# A nanobody against a helical face of 5-formyltetrahydrofolate cyclo-ligase

An exposed helix offers a binder little to bury. On this one, from the 5-formyltetrahydrofolate cyclo-ligase of Pseudomonadota, a modest hydrophobic patch lies among acidic, basic and neutral polar side chains. A nanobody has to cover the patch while finding partners for the polar groups it takes out of water. None of these binders has been made or assayed, and both structures and binding effects are predictions.

Target sequence: MCGAMISDPNLEAQKAEARLYMRDVRQSVEAPDAALKLCEMFPMELARLNPVAGYWPVGGEIDPRPLLAALAKAGREIALPRMLAREGPAKFLAWRGGEALRPDAFGVPAPPKNGRELSPMLIFVPLLAFDRAGRRLGQGGGHYDRIISLYRAHGAVAVGLAYAEQEMERVPTGGHDASLDWVITPTEAIRCHARDGLKGRG

Starting nanobody: EVQLVESGGGLVQPGGSLTLSCAASGSNLKIYVMAWYRQAPGKKRELVAGITRSGSAIYMDSVKGRFTISRDNAKNSVYLQMNSLRAEDTAVYYCAAVAPTGTVSRYWGQGTLVTVSS

Structure prediction before any mutation:
Amino acid sequence: MCGAMISDPNLEAQKAEARLYMRDVRQSVEAPDAALKLCEMFPMELARLNPVAGYWPVGGEIDPRPLLAALAKAGREIALPRMLAREGPAKFLAWRGGEALRPDAFGVPAPPKNGRELSPMLIFVPLLAFDRAGRRLGQGGGHYDRIISLYRAHGAVAVGLAYAEQEMERVPTGGHDASLDWVITPTEAIRCHARDGLKGRG
Amino acid sequence: EVQLVESGGGLVQPGGSLTLSCAASGSNLKIYVMAWYRQAPGKKRELVAGITRSGSAIYMDSVKGRFTISRDNAKNSVYLQMNSLRAEDTAVYYCAAVAPTGTVSRYWGQGTLVTVSS
Repeated sequence: MCGAMISDPNLEAQKAEARLYMRDVRQSVEAPDAALKLCEMFPMELARLNPVAGYWPVGGEIDPRPLLAALAKAGREIALPRMLAREGPAKFLAWRGGEALRPDAFGVPAPPKNGRELSPMLIFVPLLAFDRAGRRLGQGGGHYDRIISLYRAHGAVAVGLAYAEQEMERVPTGGHDASLDWVITPTEAIRCHARDGLKGRG
Repeated sequence: EVQLVESGGGLVQPGGSLTLSCAASGSNLKIYVMAWYRQAPGKKRELVAGITRSGSAIYMDSVKGRFTISRDNAKNSVYLQMNSLRAEDTAVYYCAAVAPTGTVSRYWGQGTLVTVSS
């Protein structure tokens, strides 16, 4: 009865089951060098993009901070998101390592509200699951789908950061789900295909 | 190989509470991701709540804040505390054990009926 009962669930049900499974998988990863290996895997193709938006890792997300520090040392401006309201837009605010952070609307450490806003050209995106076509599964709030759509319209590149174990053969997604341009894991950098409809609107 | 037996279902008034239990045998629950599903008449079986091997829980939006999933690996059992019950919670509730390594395998109980009726 396994598998057969899941073969026809609607998209919401498919996403819920994938989130449960992949949260368990992510929590089980033992990769103490993962954050440093992200630095090693960071593709030279993306090195010129500036500013760079990171995130503060929560809930078992792979830690981008060593990569962000390396990019800052190489002269890139770093931003972290501040979620202003549960359904409102995020701002990306400049952050230098060691500066004090304050909780945003979701309790996540973020630069203070009065920080300098940046418009990132490279956005690191946290996720529960990804596939090689750049589909991603997040926590279900839709926040990064909105961020990717907004900033891609201005030329930004969306890069998922994940443990290799977070790969699925095919991530369940719908028409409102934004895809990634790249996924970087501790073992490889994957160049994905962006959705063609987004590219064709010149 | 794990066998799952649900209990604790019954008839309850709106606003009431029930605790569902799921007892496992034939295998140790600690190696499984555990979940509760439900199936209302004429509808597909849907995930209600899940709990990872490390104890992190997730909930569907329709039950968040009202239901609590927990596991007690020493008793080889999983629980669903259901509070503030509504008519739309009426369903057969199934316990599931999910082996998360390799190809995902799911093992199901036979279900326990919860009826919420005024």

Numbering is sequential along each chain, not an antibody scheme. In the starting model, binder V33 and I58 cover target L20, while CDR2 meets target R23, D24, Q27 and S28. CDR3 rests against target Y21, and binder Y37 and R106 engage target E17. Each candidate is compared with the parent sequence, the best design up to that point.

## R53H/S54D

The first candidate changes neighbors in CDR2. Binder R53 forms a salt bridge with target D24 and hydrogen-bonds to target S28, while binder S54 hydrogen-bonds to target Q27. Predicted affinity falls sharply, and no reliable binding mode emerges. Removing a positive charge and adding a negative one near D24 is plausibly unfavorable, though the two effects cannot be separated.

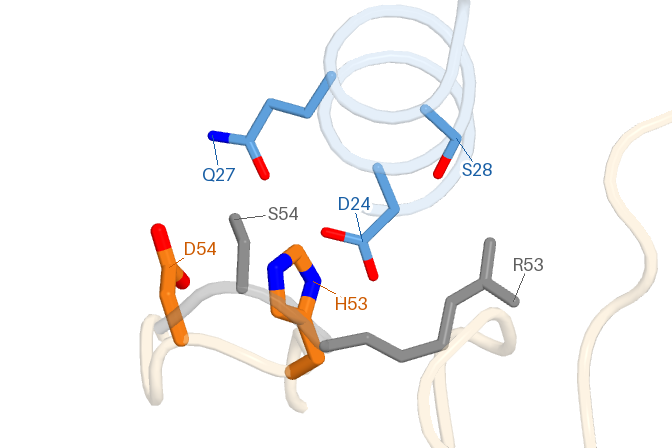
R53H/S54D near target D24, Q27 and S28, with old side chains gray, new ones orange and target residues blue. Here and below, any dashes link polar atoms that lie close in one sampled model; some don't hold up in repeat predictions, and the text doesn't count them.

## T52Y/S56Y

Tyrosines replace CDR2 residues T52 and S56, which both hydrogen-bond to target Q27; T52 also lies against target D24. This candidate is expected to be a much weaker binder. Its placement is uncertain, perhaps because the rings cannot fit where small hydroxyl side chains approach the helix.

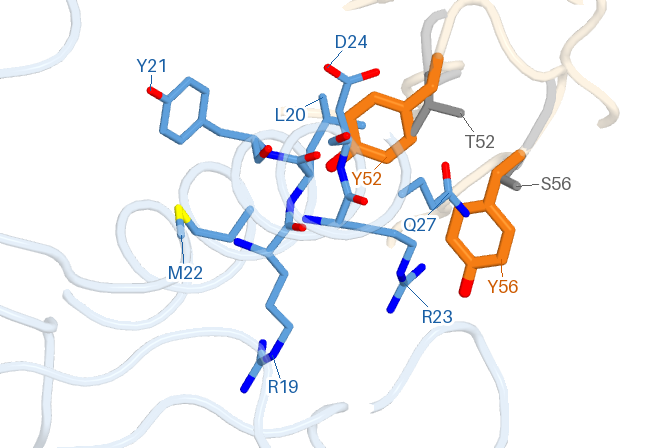
T52Y/S56Y laid onto the parent's pose, beside target R19 through D24 and Q27.

## S54K

Lysine takes the place of the serine that hydrogen-bonds to target Q27 from binder position 54. Predicted affinity rises, and S54K is carried forward. The lysine lies along Q27 and hydrogen-bonds to its backbone, so the gain may come from longer reach and added contact surface. In the framework, binder L47 picks up target E17, while binder M60 leaves target A16.

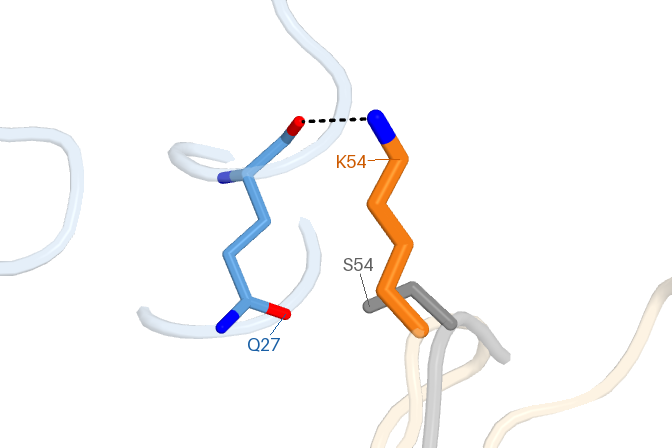
S54K beside target Q27.

## K54T

Binder K54, with its hold on the backbone of target Q27, becomes threonine. The modelled interface deteriorates badly. Threonine still hydrogen-bonds to Q27, but appears too short to lie along it as lysine does.

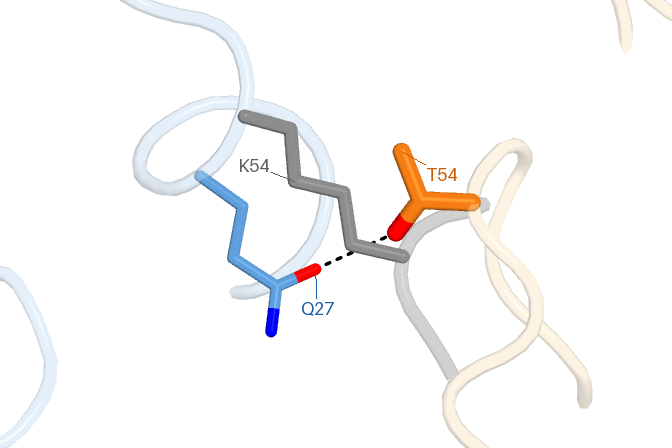
K54T beside target Q27.

## T52H

In the parent sequence, binder T52 nestles against target R23 and D24 and hydrogen-bonds to Q27. With histidine there, predicted affinity is far lower. The nanobody finds no dependable pose, which suggests that a ring is too bulky this close to the helix.

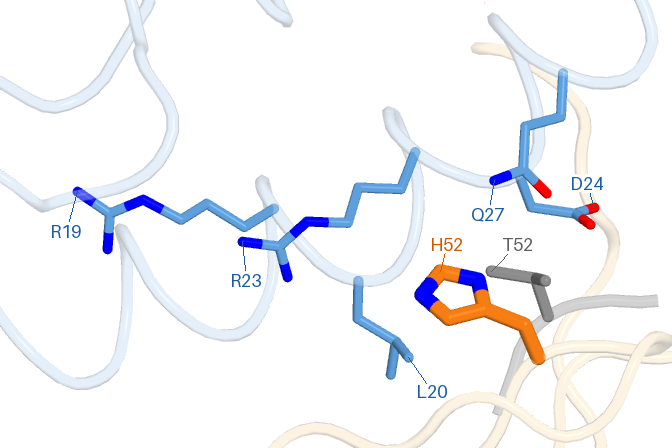
T52H among target R19, L20, R23, D24 and Q27.

## P100R

This mutation puts arginine in CDR3, where P100 only grazes target Y21 and D24. Predicted affinity is essentially unchanged, and the parent sequence stays. The arginine settles against Y21, apparently without net benefit.

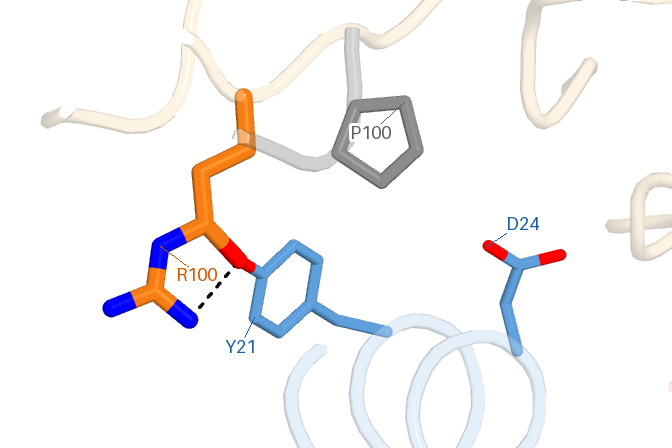
P100R near target Y21 and D24.

## K54Y

Tyrosine replaces binder K54, which runs alongside target Q27 to its backbone. The candidate is expected to be a weaker binder. The ring touches target Q27 and S28, but the backbone hydrogen bond is gone, as are those from binder R53 to S28 and binder S56 to Q27. The new packing probably fails to repay these polar losses.

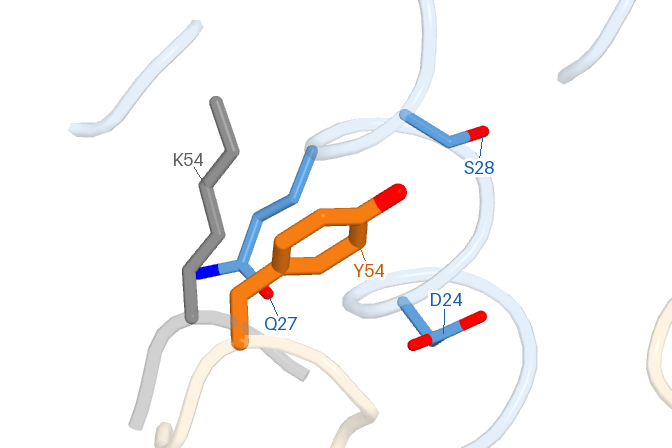
K54Y with target D24, Q27 and S28.

## P100R/T101R

Arginines replace both binder P100, at the edge of target Y21 and D24, and binder T101, which has no persistent partner. Predicted affinity is higher, and both mutations join S54K in the parent sequence. Neither arginine holds a stable contact in this model, so the contacts do not explain the gain. Since P100R alone is neutral, T101R seems to matter, either by itself or in combination.

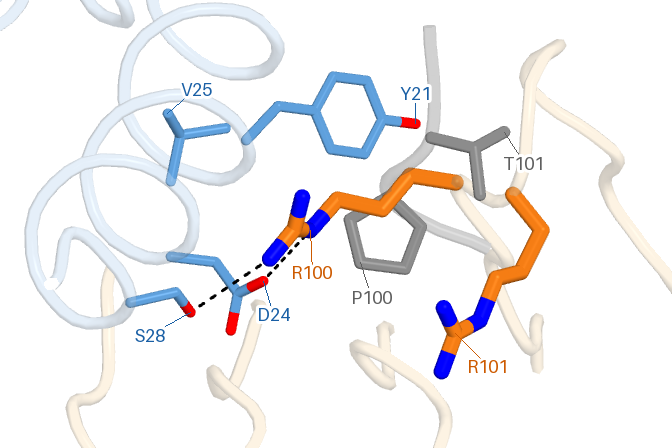
P100R/T101R near target Y21, D24, V25 and S28.

## T52W

Tryptophan goes in for binder T52, which sits against target R23, D24 and Q27. Predicted affinity falls steeply. As with histidine, the complex cannot be modelled with confidence, again pointing to a lack of room.

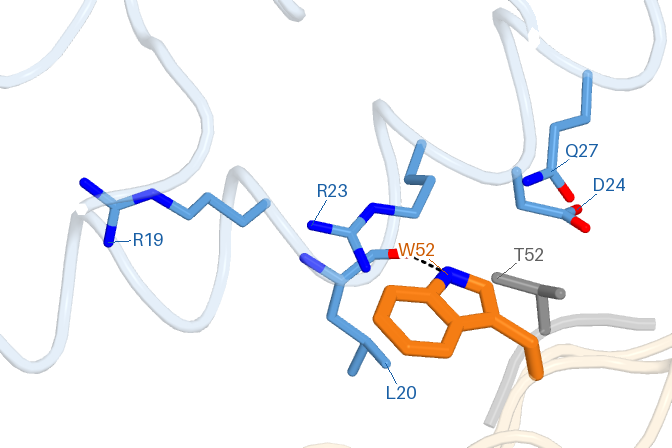
T52W among target R19, L20, R23, D24 and Q27.

## T52S/R100K

This candidate trims the methyl group from binder T52, beside target R23, D24 and Q27, and swaps the unengaged binder R100 for lysine. The modelled interface deteriorates greatly. S52 now touches target L20 and hydrogen-bonds to target D24, while K100 just brushes target Y21. The whole nanobody moves, with its V33 trading target D24 for Y21 and its L47 trading target A16 for A13. Loss of the threonine's fit could cause the slip, but this pair cannot establish that.

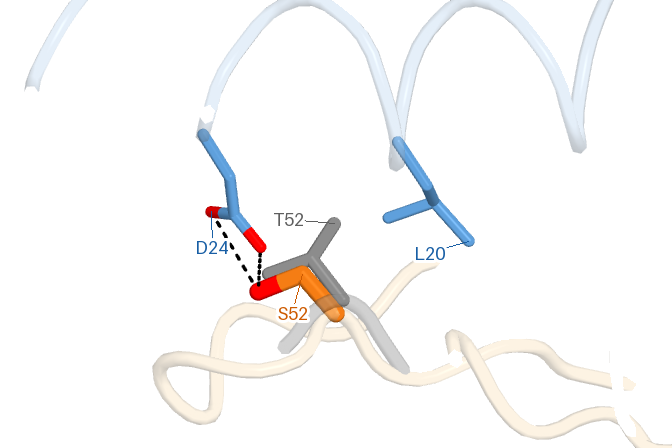
T52S with target L20 and D24, the parent laid onto the new pose.

## V33Q/T52Y

Glutamine replaces V33 of CDR1, which covers target L20 and D24, and tyrosine replaces binder T52 next to target R23, D24 and Q27. The result is expected to be a far weaker binder, and it has no well-defined docking position. Crowding at 52 would fit the other ring substitutions, although a polar side chain against L20 may also cost something.

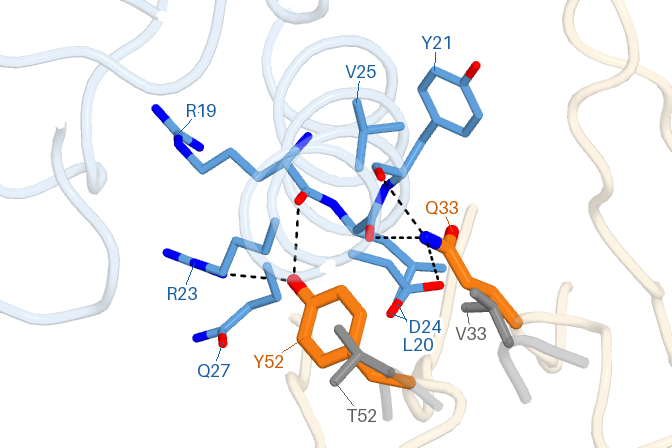
V33Q/T52Y with target R19, L20, Y21, R23, D24, V25 and Q27.

## I58E

Binder I58, in CDR2, leans on target L20 and R23, and here becomes glutamate. The modelled interface improves, and I58E enters the parent sequence. Glutamate keeps the L20 contact, reaches target R19 and forms a salt bridge with R23. Its methylenes probably preserve some packing while its carboxylate complements this basic flank of the helix. The gain comes even though binder D61 now lies near the like-charged target E12.

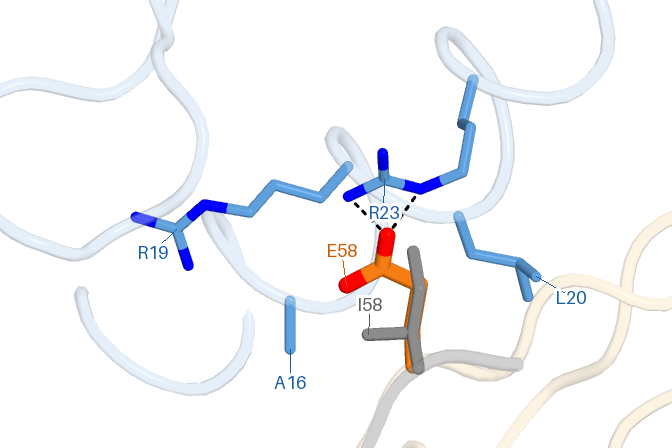
I58E with target A16, R19, L20 and R23.

## A57T

Next door, binder A57 has no lasting contact with the target. Changing it to threonine leaves predicted affinity about level, and the mutation is not kept. T57 only skims target R23, presumably too lightly to matter.

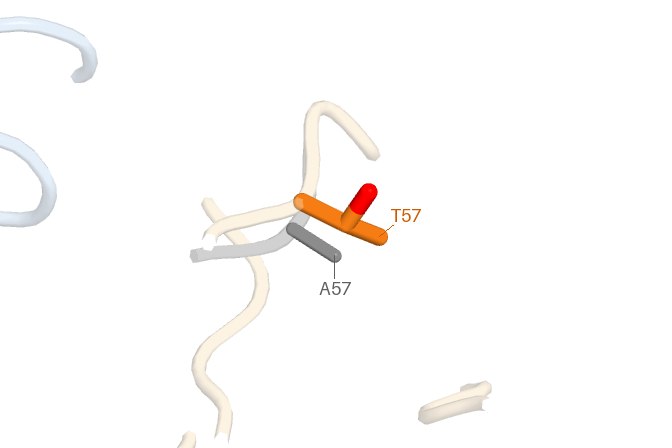
A57T, with no target residue close enough to be drawn.

## K54S

This mutation restores the original serine in place of binder K54, which contacts target Q27 and its backbone. Predicted affinity is lower. Serine hydrogen-bonds to Q27 without lysine's packing, supporting the idea that reach helps. The contacts do not show why threonine, in an earlier parent, carries a larger penalty.

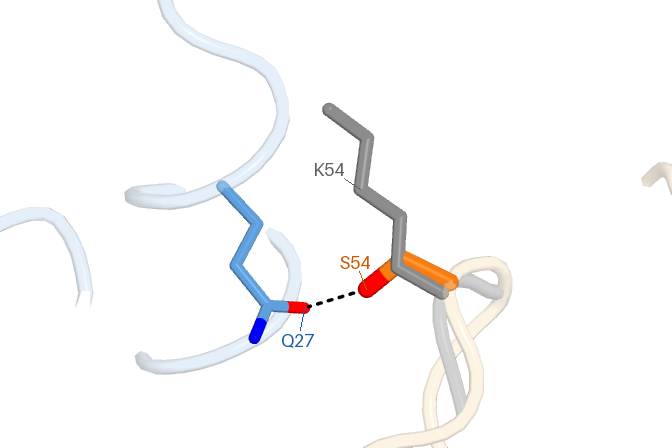
K54S beside target Q27.

## T52S

Serine now replaces binder T52 on its own, at the junction of target R23, D24 and Q27. Predicted affinity falls a long way. Serine again takes up target L20 and D24, and the nanobody is displaced: its V33 loses D24, its L47 loses target A16 and E17, and its K54 moves onto D24. A missing methyl group is enough to do this, suggesting that threonine's branched shape keeps the loop in register.

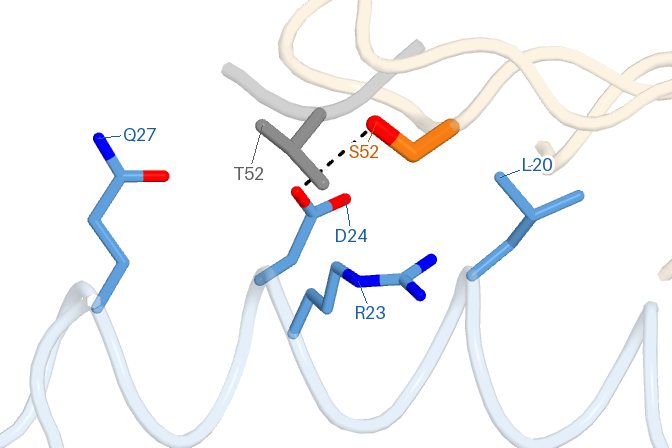
T52S with target L20, R23, D24 and Q27.

## R100Y

In the model of the current parent sequence, binder R100 lies across target Y21 and V25. With tyrosine in its place, the candidate is expected to be a much weaker binder. The ring keeps Y21 but not V25. Lost reach or positive charge may contribute, though so small a change in contacts hardly explains the size of the drop.

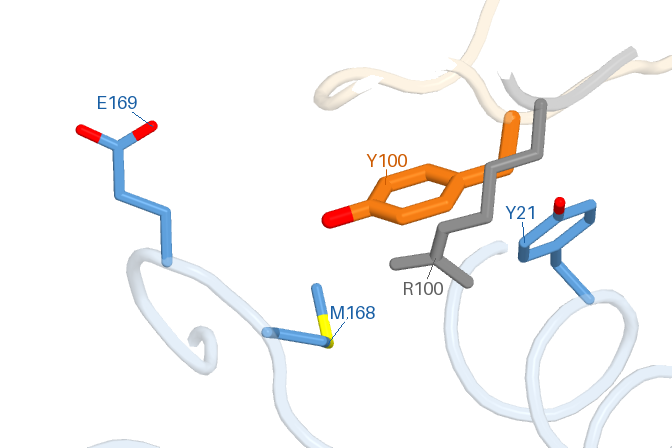
R100Y with target Y21, M168 and E169, the parent laid onto the new pose.

## K54Y with E58, R100 and R101

Tyrosine again replaces binder K54 at target Q27, now in a parent sequence carrying I58E and P100R/T101R. Predicted affinity holds roughly steady, and lysine stays. The ring meets target Q27 and S28 as before, and binder R53 again loses its hydrogen bond to S28. This time the bond from binder S56 to Q27 is not lost, which may explain the milder result.

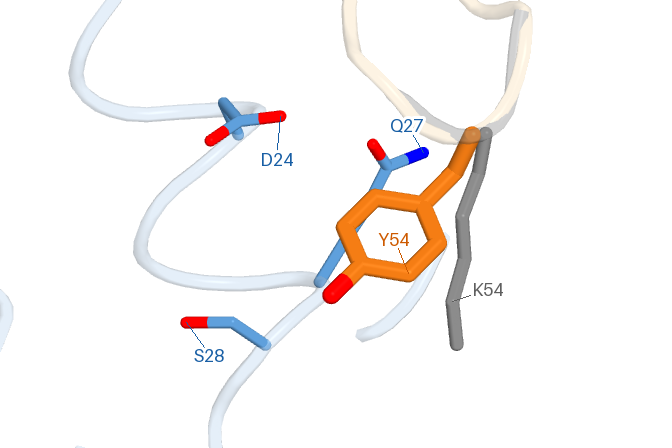
K54Y beside target D24, Q27 and S28.

## T52K/R106N

Lysine replaces binder T52 against target R23, D24 and Q27, while asparagine replaces R106 of CDR3, the salt-bridge partner of target E17. The modelled interface deteriorates severely. K52 retains only D24, and N106 makes a hydrogen bond to E17 in place of the ion pair. The nanobody repositions, pulling its K54 off Q27. Either mutation could be responsible, although the movement echoes that seen with serine at 52.

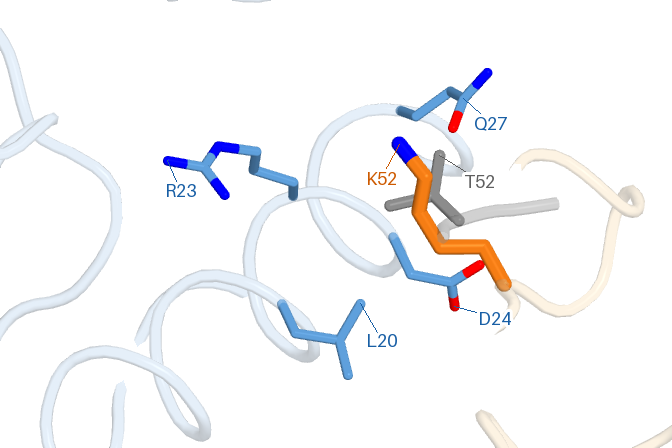
T52K with target L20, R23, D24 and Q27.

## S54K/I58E/P100R/T101R

The best design overall carries these four mutations and is expected to be a much stronger binder than the starting nanobody. Its interface is modelled with confidence.

Final nanobody: EVQLVESGGGLVQPGGSLTLSCAASGSNLKIYVMAWYRQAPGKKRELVAGITRKGSAEYMDSVKGRFTISRDNAKNSVYLQMNSLRAEDTAVYYCAAVARRGTVSRYWGQGTLVTVSS

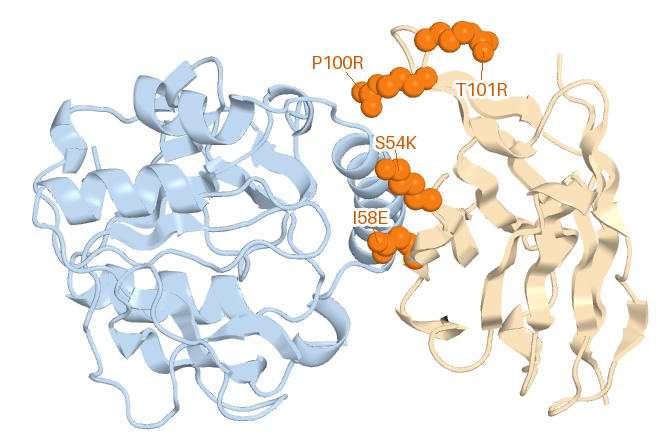
The final complex, with the target pale blue, the binder pale orange and the side chains of S54K/I58E/P100R/T101R as orange spheres.

The predictions favor a binder that fits CDR2 closely to the helix. They call for threonine at binder position 52, against target R23, D24 and Q27. At 54 they favor lysine, long enough to follow Q27 and bond to its backbone, with tyrosine matching it in only one background. At 58 they prefer glutamate to isoleucine, opposite target R23. In CDR3 they favor arginines at 100 and 101 together, with R100 over target Y21 and V25 and no clear structural role for R101.

The rest of the modelled interface is retained from the start, though never probed by single mutations. Binder V33 and L47 give hydrophobic cover to target L20, binder R53 pairs with target D24 and S28, and binder S56 bonds to target Q27. Binder Y37 and R106 hold target E17, while the backbone of binder D61 bonds to target E12.

The predictions argue against rings or even serine at binder position 52, short hydroxyl side chains at 54 and tyrosine at 100. More tentatively, since the evidence comes from paired mutations, they also discourage giving up the salt bridges to target D24 and E17.